Nanobody mutations against a cyanobacterial DUF3887 protein

The site on this DUF3887 domain-containing protein from Cyanophyceae posed a mixed chemical problem. A short, mostly nonpolar helical stretch lay beside strands and loops rich in polar and charged side chains, which are costly to take out of water unless they find new partners.

Target sequence: MKPVLPLILLMLLTAPAVNIQPAQAQAETPTNDPALEALSLSPLDLNRAKNQARQFAERLNGGLQTYRAEPSMHGPSAESPYRVTEAGQLEFNFFGRAPGASNYTIETVIVVDPDTWELDMIYNGAIRPRDDSEG

Starting nanobody (VHH): QLQLVESGGGLVQAGGSMRLSCAASGTDLKGLVGWHRQAPGKQRELVARIIRKKIDYDDSVKGRFTISRDNTKNTVYLQMNSLKVEDTAVYYCAAKKGFLITDLNRFDYWGQGTQVTVSS

In silico complex, binder last:
């Protein structure tokens, strides 16, 4: 009795060669912000703060399936909606929405401490009315 | 309302030391604080400033003056060592309020000043 061996097509899965491309050094756009210079904060420090603030907002608002921050929180840190607070911390004030929504519905304000990298959520909720510039 | 009061000025011999204090009331001194001085017939000049851990000095006082902050006392100090006759001036404490945008040499609140006189 001859056993019929099925012809198994041997697909040689070549293991991907170890890619030794250097991790792309993420060159951040230089900032022209004198407050960042006075605080000795680099563009990389600002980029870290932006990403941590965005990621914190993502967790606060149910994750990426239900929340996307405005494009300025995904681009160069010099173009992000940051301010340097009176105390020398990095405040981000930005909008978010459900993916694919046409309108922003969430306002988030987060302060990042550039010495400890602790985050303080100041506000996360419905977009607040702006003050009328003509009273 | 932020109010700034300088103290610790007076007469000292050249080579001596003196510590100035800037006490705040009404709100804290967490932000940008600067010591300035104005000698007779001269414009007021920045001597030292502090924001968080960053400290900047005028070249004429580097190595002789030290600015420091004590948040528990809501006070900023200027320790002045190796005093020279040219350090004679009225010394002012100043603070900036609001977000730090572009002008880190512009201060919104000023004390009344304290006289420092260095005799030869």
């Amino acid at each position: 009795m001859k056993p019929v061996l099925p012809l198994i097509l041997l697909m040689l899965l070549t293991a991907p060669a170890v890619n030794i491309q250097p991790a792309q050094a993420q060159a951040e756009t230089p900032t022209n912000d004198p407050a960042l210079e006075a605080l000795s904060l680099s563009p990389l420090d600002l980029n870290r703060a932006k990403n941590q603030a965005r990621q914190f907002a993502e967790r606060l608002n149910g994750g990426l399936q239900t929340y996307r921050a405005e494009p300025s929180m995904h681009g160069p840190s010099a173009e992000s909606p940051y301010r340097v607070t009176e105390a020398g911390q990095l405040e981000f004030n930005f909008f978010g929405r459900a993916p694919g929504a046409s309108n922003y519905t969430i306002e988030t304000v987060i302060v990042v401490d550039p010495d400890t990298w602790e985050l303080d959520m100041i506000y996360n909720g419905a977009i607040r009315p702006r003050d009328d510039s003509e009273g | 309302q932020l109010q700034l009061v300088e103290s610790g000025g007076g007469l000292v011999q050249a080579g001596g030391s003196m510590r100035l204090s800037c006490a705040a009331s009404g709100t804290d001194l967490k932000g940008l604080v600067g010591w300035h001085r104005q000698a007779p017939g001269k414009q007021r000049e920045l001597v030292a400033r502090i924001i968080r851990k960053k400290i900047d000095y005028d070249d004429s006082v580097k190595g002789r003056f030290t600015i420091s902050r004590d948040n528990t006392k809501n006070t900023v100090y200027l320790q002045m060592n190796s005093l020279k006759v040219e350090d004679t001036a009225v010394y002012y404490c100043a603070a900036k309020k609001g977000f730090l945008i572009t002008d880190l040499n512009r201060f919104d609140y000023w004390g009344q000043g304290t006289q420092v006189t260095v005799s030869s």

Nothing was measured at the bench, and every structure and effect described here came from a prediction. Residues were numbered sequentially along each chain, without an antibody numbering scheme. Each mutant was compared with its parent, the best design up to that point. The first parent was the starting nanobody, which could not be placed reliably on the target.

1. K96L, K97R and I101V removed one positive charge from CDR3, reshaped another and shortened a branched side chain. None of the old residues had an assignable partner. Predicted binding was weaker, and the mutant's placement was uncertain too.

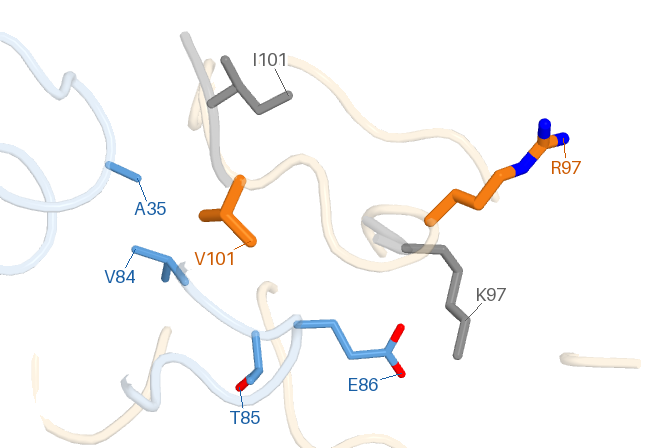
I101V and K97R are shown near target Ala35, Val84, Thr85 and Glu86 with the parent laid onto the mutant's pose, old side chains in gray, new ones in orange and target residues in blue. Dashes in these pictures mark polar contacts in a single prediction; the description keeps to bonds found in a majority of the models.

2. K53L made a CDR2 lysine nonpolar, while K97R and F99M put a guanidinium group and a flexible thioether into CDR3. What the original residues touched was unknown. The set was predicted to weaken binding, and no dependable contacts emerged to explain why.

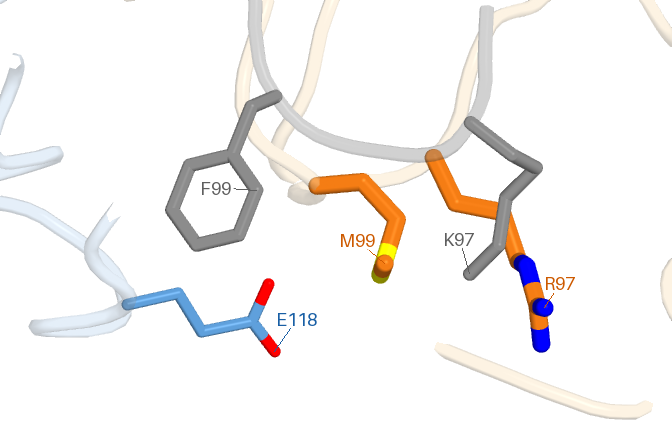
F99M and K97R are overlaid on the parent's side chains near target Glu118.

3. K30R and G31D changed two CDR1 residues with no established contacts, keeping one positive charge and adding a carboxylate beside it. The pair was expected to reduce affinity. The binding orientation stayed unresolved.

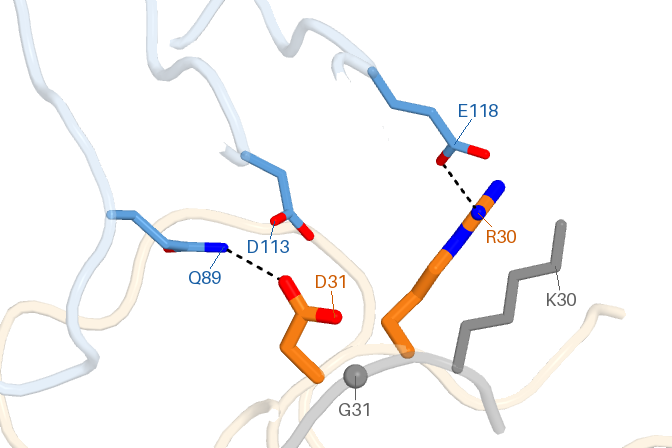
G31D and K30R appear in an overlay with target Gln89, Asp113 and Glu118.

4. G98I, F99W and I101L together added hydrophobic bulk to CDR3, whose position on the target was undefined. This mutant was predicted to bind more weakly. The extra nonpolar surface did not yield a credible complex.

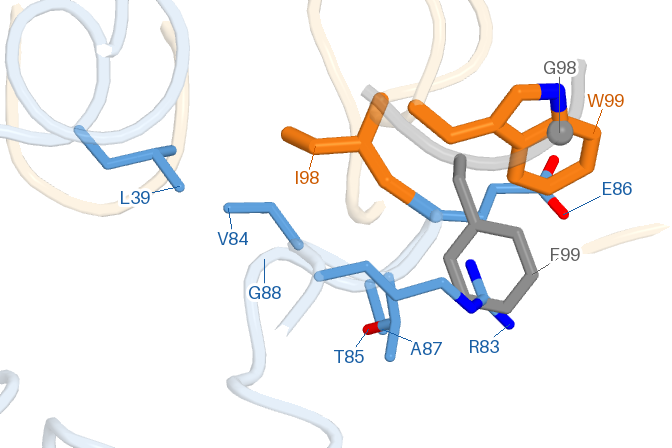
F99W and G98I are drawn with target Leu39 and the stretch from Arg83 to Gly88.

5. L32E put an acid into CDR1, and K97T and I101T put small hydroxyl side chains into CDR3, all at positions without known partners. Predicted binding was reduced. The model was too uncertain to suggest a cause.

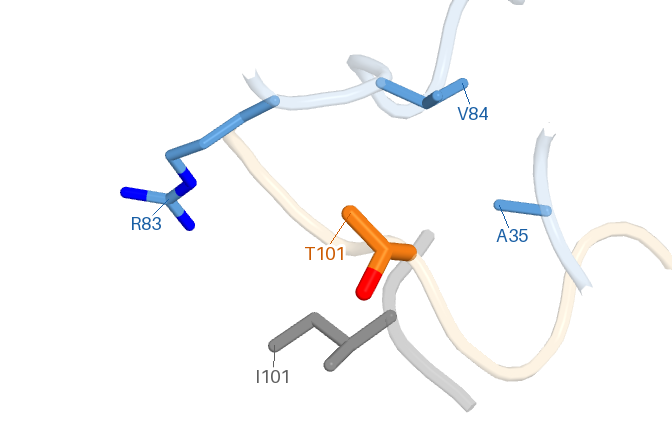
I101T is shown with target Ala35, Arg83 and Val84.

6. G98L and L104Q gave a flexible CDR3 glycine a side chain and exchanged a leucine for a polar amide. Neither old residue had a defined contact. The mutations were predicted to weaken binding, and the nanobody again lacked a settled position.

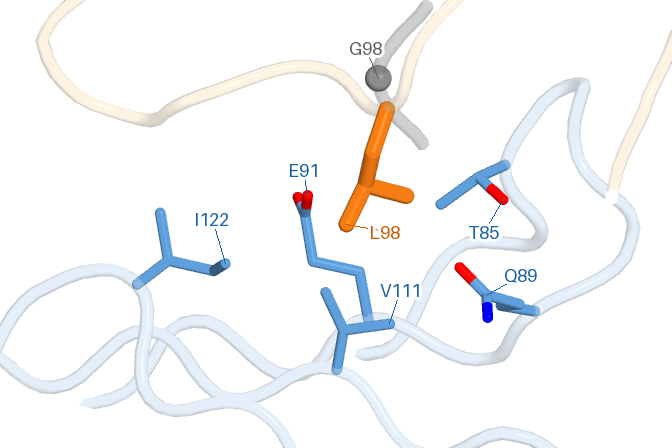
G98L appears in an overlay with target Thr85, Gln89, Glu91, Val111 and Ile122.

7. G31M, F99Y and L100I enlarged a CDR1 residue, added a hydroxyl to a CDR3 ring and moved the branch point of its neighbor. The parent offered no reliable contacts for any of them. Affinity was expected to fall. Without a trustworthy structure or single mutants, the three effects could not be separated.

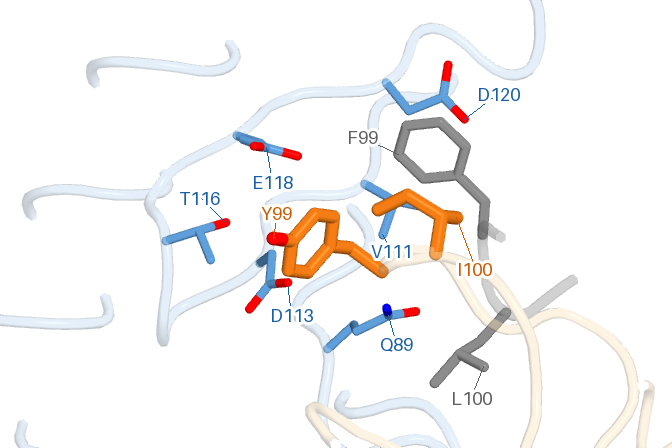
F99Y and L100I are shown in an overlay near target residues including Gln89, Val111, Asp113 and Glu118.

8. F99L and T102S trimmed two CDR3 side chains of undetermined role, removing an aromatic ring and a methyl group. Predicted binding was weaker, with no interface clear enough to interpret.

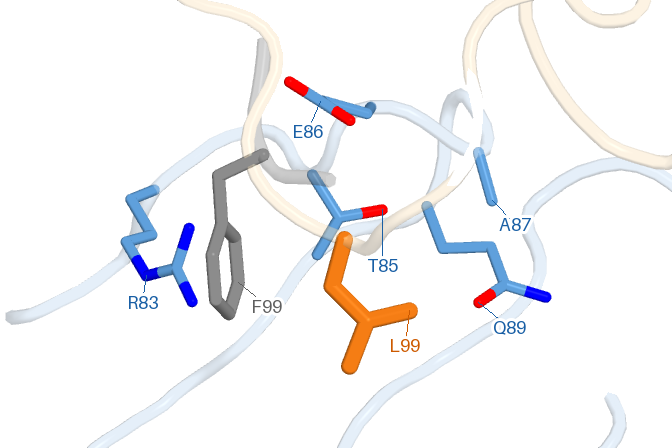
F99L appears in an overlay with target Arg83, Thr85, Glu86, Ala87 and Gln89.

9. K30I removed a charge from CDR1, and I51Y placed a large aromatic side chain in CDR2. The partners of both old residues were unknown. The nanobody was predicted to bind more weakly, and its placement remained doubtful.

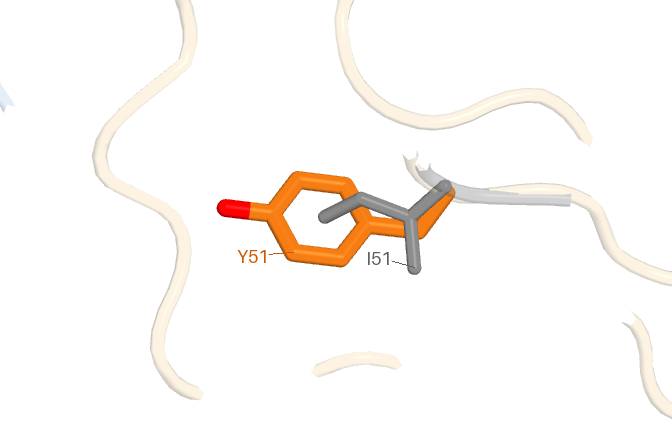
I51Y is shown in an overlay, with no target residue near enough to draw.

10. D56Y replaced a CDR2 acid with a phenol, and K97E reversed a CDR3 charge, at two positions with no assignable contacts. The combination was expected to reduce affinity, for reasons the uncertain model could not supply. The starting sequence remained the parent.

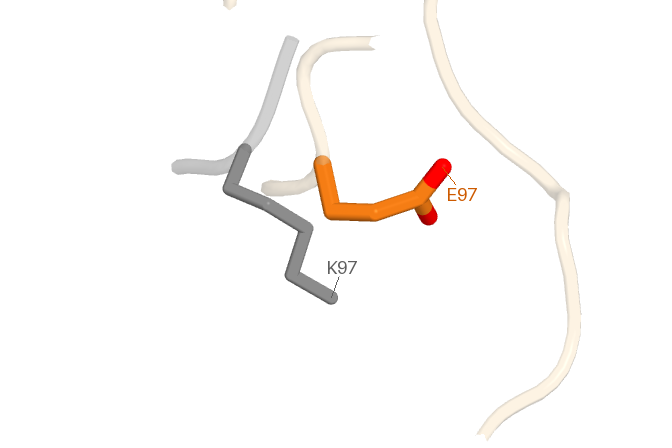
K97E is shown in an overlay, without any target residue in drawing range.

11. I51L and K54V rebranched one CDR2 side chain and made another nonpolar, while T102G removed a CDR3 side chain. None of the three had a known partner. Predicted binding was much stronger, and this mutant became the parent. The complex now had a defined geometry, in which binder Leu51 and Val54 both rested against target Leu39 and binder Gly102 grazed target Pro34. Covering Leu39 with aliphatic carbon may have anchored CDR2, and glycine may have let CDR3 take a more suitable shape. No single mutation could be credited.

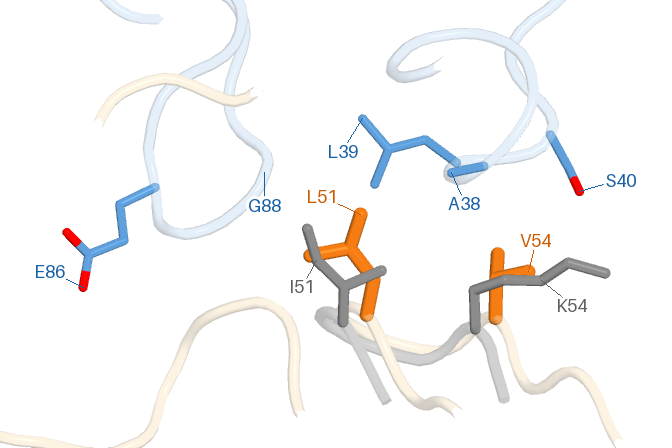
I51L and K54V are drawn with target Ala38, Leu39, Ser40, Glu86 and Gly88.

12. I55E changed a CDR2 residue that made no consistent contact, and F99Y added a hydroxyl to a ring that lay against target Arg83, Thr85 and Glu91. The pair was predicted to strengthen binding and was carried forward. Binder Tyr99 kept that packing and added hydrogen bonds to Arg83 and Glu91, although binder Arg52 lost its packing against target Ala87. A phenolic hydroxyl can accept a hydrogen bond from arginine and donate one to glutamate, which plausibly explained the gain, though a contribution from I55E was not excluded. F99Y had also been part of mutant 7, so any benefit probably depended on the surrounding sequence.

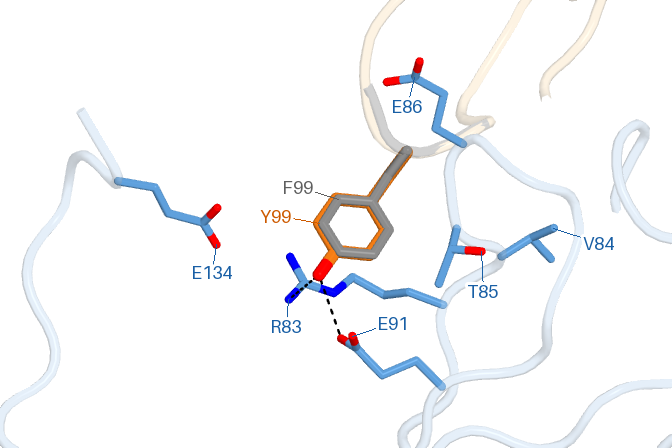
F99Y is shown with target residues including Arg83, Thr85 and Glu91.

13. L51S, R52H and L104V shortened three interface side chains. In the parent, Leu51 touched target Ala38 and Leu39, and Leu104 touched target Pro34 and Ala35. Binder Arg52 lay against target Leu39, Gly88 and Pro114, hydrogen-bonded to the Ala87 backbone and formed salt bridges with Asp113 and Asp115. Predicted binding was greatly reduced, and the parent was retained. The mutant could no longer be positioned with confidence. Histidine, shorter and mostly neutral, was unlikely to replace arginine at the two carboxylates, but lost hydrophobic cover on the helix could also have mattered.

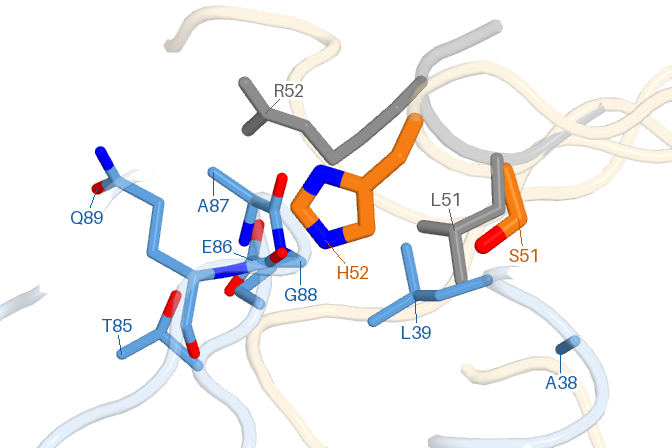
R52H and L51S are laid onto the parent's pose near target Ala38, Leu39 and the stretch from Thr85 to Gln89.

14. K97F replaced a lysine that only brushed target Glu86, and Y99N replaced the tyrosine that engaged target Arg83, Thr85 and Glu91. The mutant was predicted to bind far more weakly and was set aside. It had no well-defined binding mode. Asparagine can form hydrogen bonds but lacks the reach and flat surface of tyrosine, a likely source of the loss. Removing a positive charge near Glu86 may have added to it.

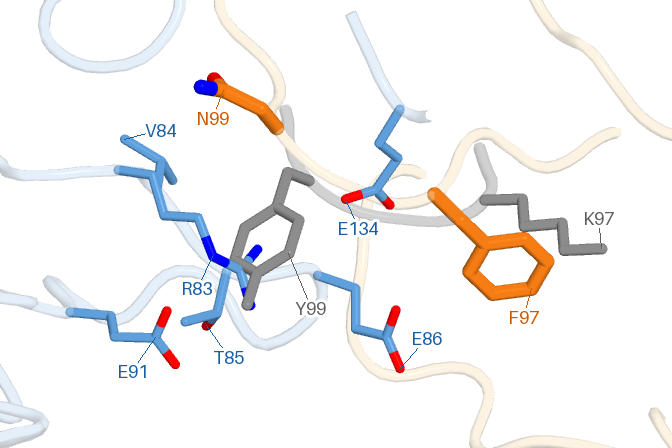
Y99N and K97F are drawn with target residues including Arg83, Thr85, Glu86 and Glu91.

15. V54K restored the original lysine where valine touched target Leu39, and L104M lengthened a side chain that touched target Pro34 and Ala35. The mutations were expected to enhance affinity, and both were kept. Binder Lys54 still met Leu39 and also packed against target Ser40, forming a hydrogen bond with it, while binder Met104 extended its contacts to target Ala38. Elsewhere, binder Lys30 and Arg52 gained packing against target Ala87, and binder Leu51 lost contact with Ala38. Lysine probably supplied both a nonpolar stem and a polar tip, and unbranched methionine probably followed the helix better, but their shares were not separated. Valine at position 54 was evidently not needed to keep the predicted gain of mutant 11.

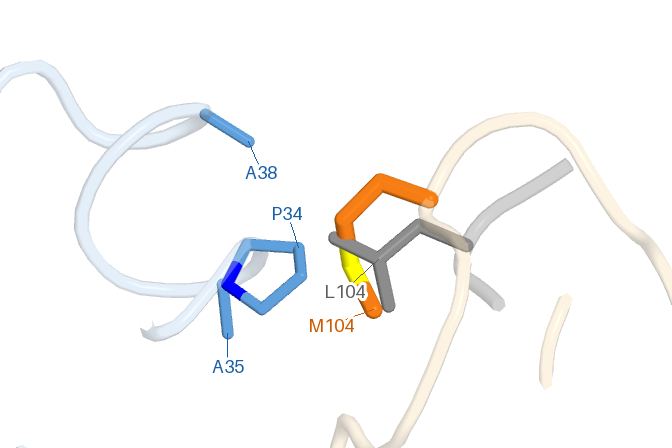
L104M is shown with target Pro34, Ala35 and Ala38.

Mutant 15 was the best design overall. It differed from the start by I51L, I55E, F99Y, T102G and L104M, had a confidently modelled interface, and was predicted to bind much more tightly.

Final sequence: QLQLVESGGGLVQAGGSMRLSCAASGTDLKGLVGWHRQAPGKQRELVARILRKKEDYDDSVKGRFTISRDNTKNTVYLQMNSLKVEDTAVYYCAAKKGYLIGDMNRFDYWGQGTQVTVSS

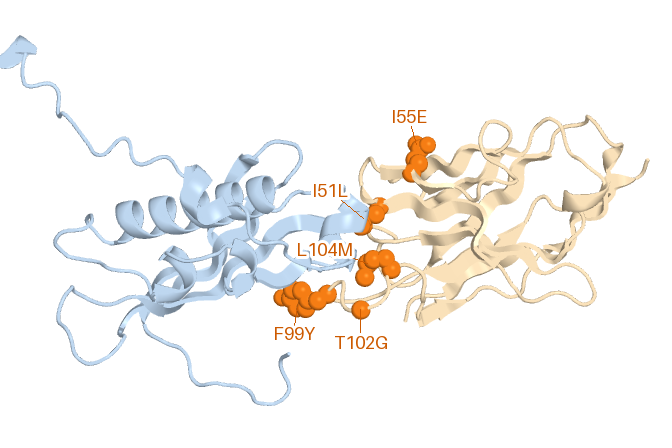
The whole final complex is shown with the target in pale blue, the binder in pale orange and the side chains that differ from the start as orange spheres.

Against the target's helix, the predictions favored aliphatic or thioether side chains, with binder Leu51 on Leu39 and binder Met104 across Pro34, Ala35 and Ala38. At position 54 they favored a long side chain with a polar end, able to meet both target Leu39 and Ser40. Binder Gly102 and Glu55 arrived with predicted gains, but their contacts did not explain a benefit.

On the polar surface, the favored design matched charges and hydrogen bonds. Binder Arg52 paired with target Asp113 and Asp115, and binder Tyr99 offered a ring and a hydroxyl to target Arg83 and Glu91. In the final model, target Glu86 formed a salt bridge with binder Lys97 and a hydrogen bond with the backbone of binder Gly98, while binder Leu100 paired backbone to backbone with target Val84. Binder Lys30 and Lys53 added packing against target Ala87 and Asp115, respectively.

The predictions argued most strongly against shortening binder positions 51, 52 and 104 together, and against giving up Lys97 and Tyr99 together. Simply adding hydrophobic bulk to CDR3 of the starting design was also disfavored. Because every mutant combined several mutations, the preference at each single position remained an inference.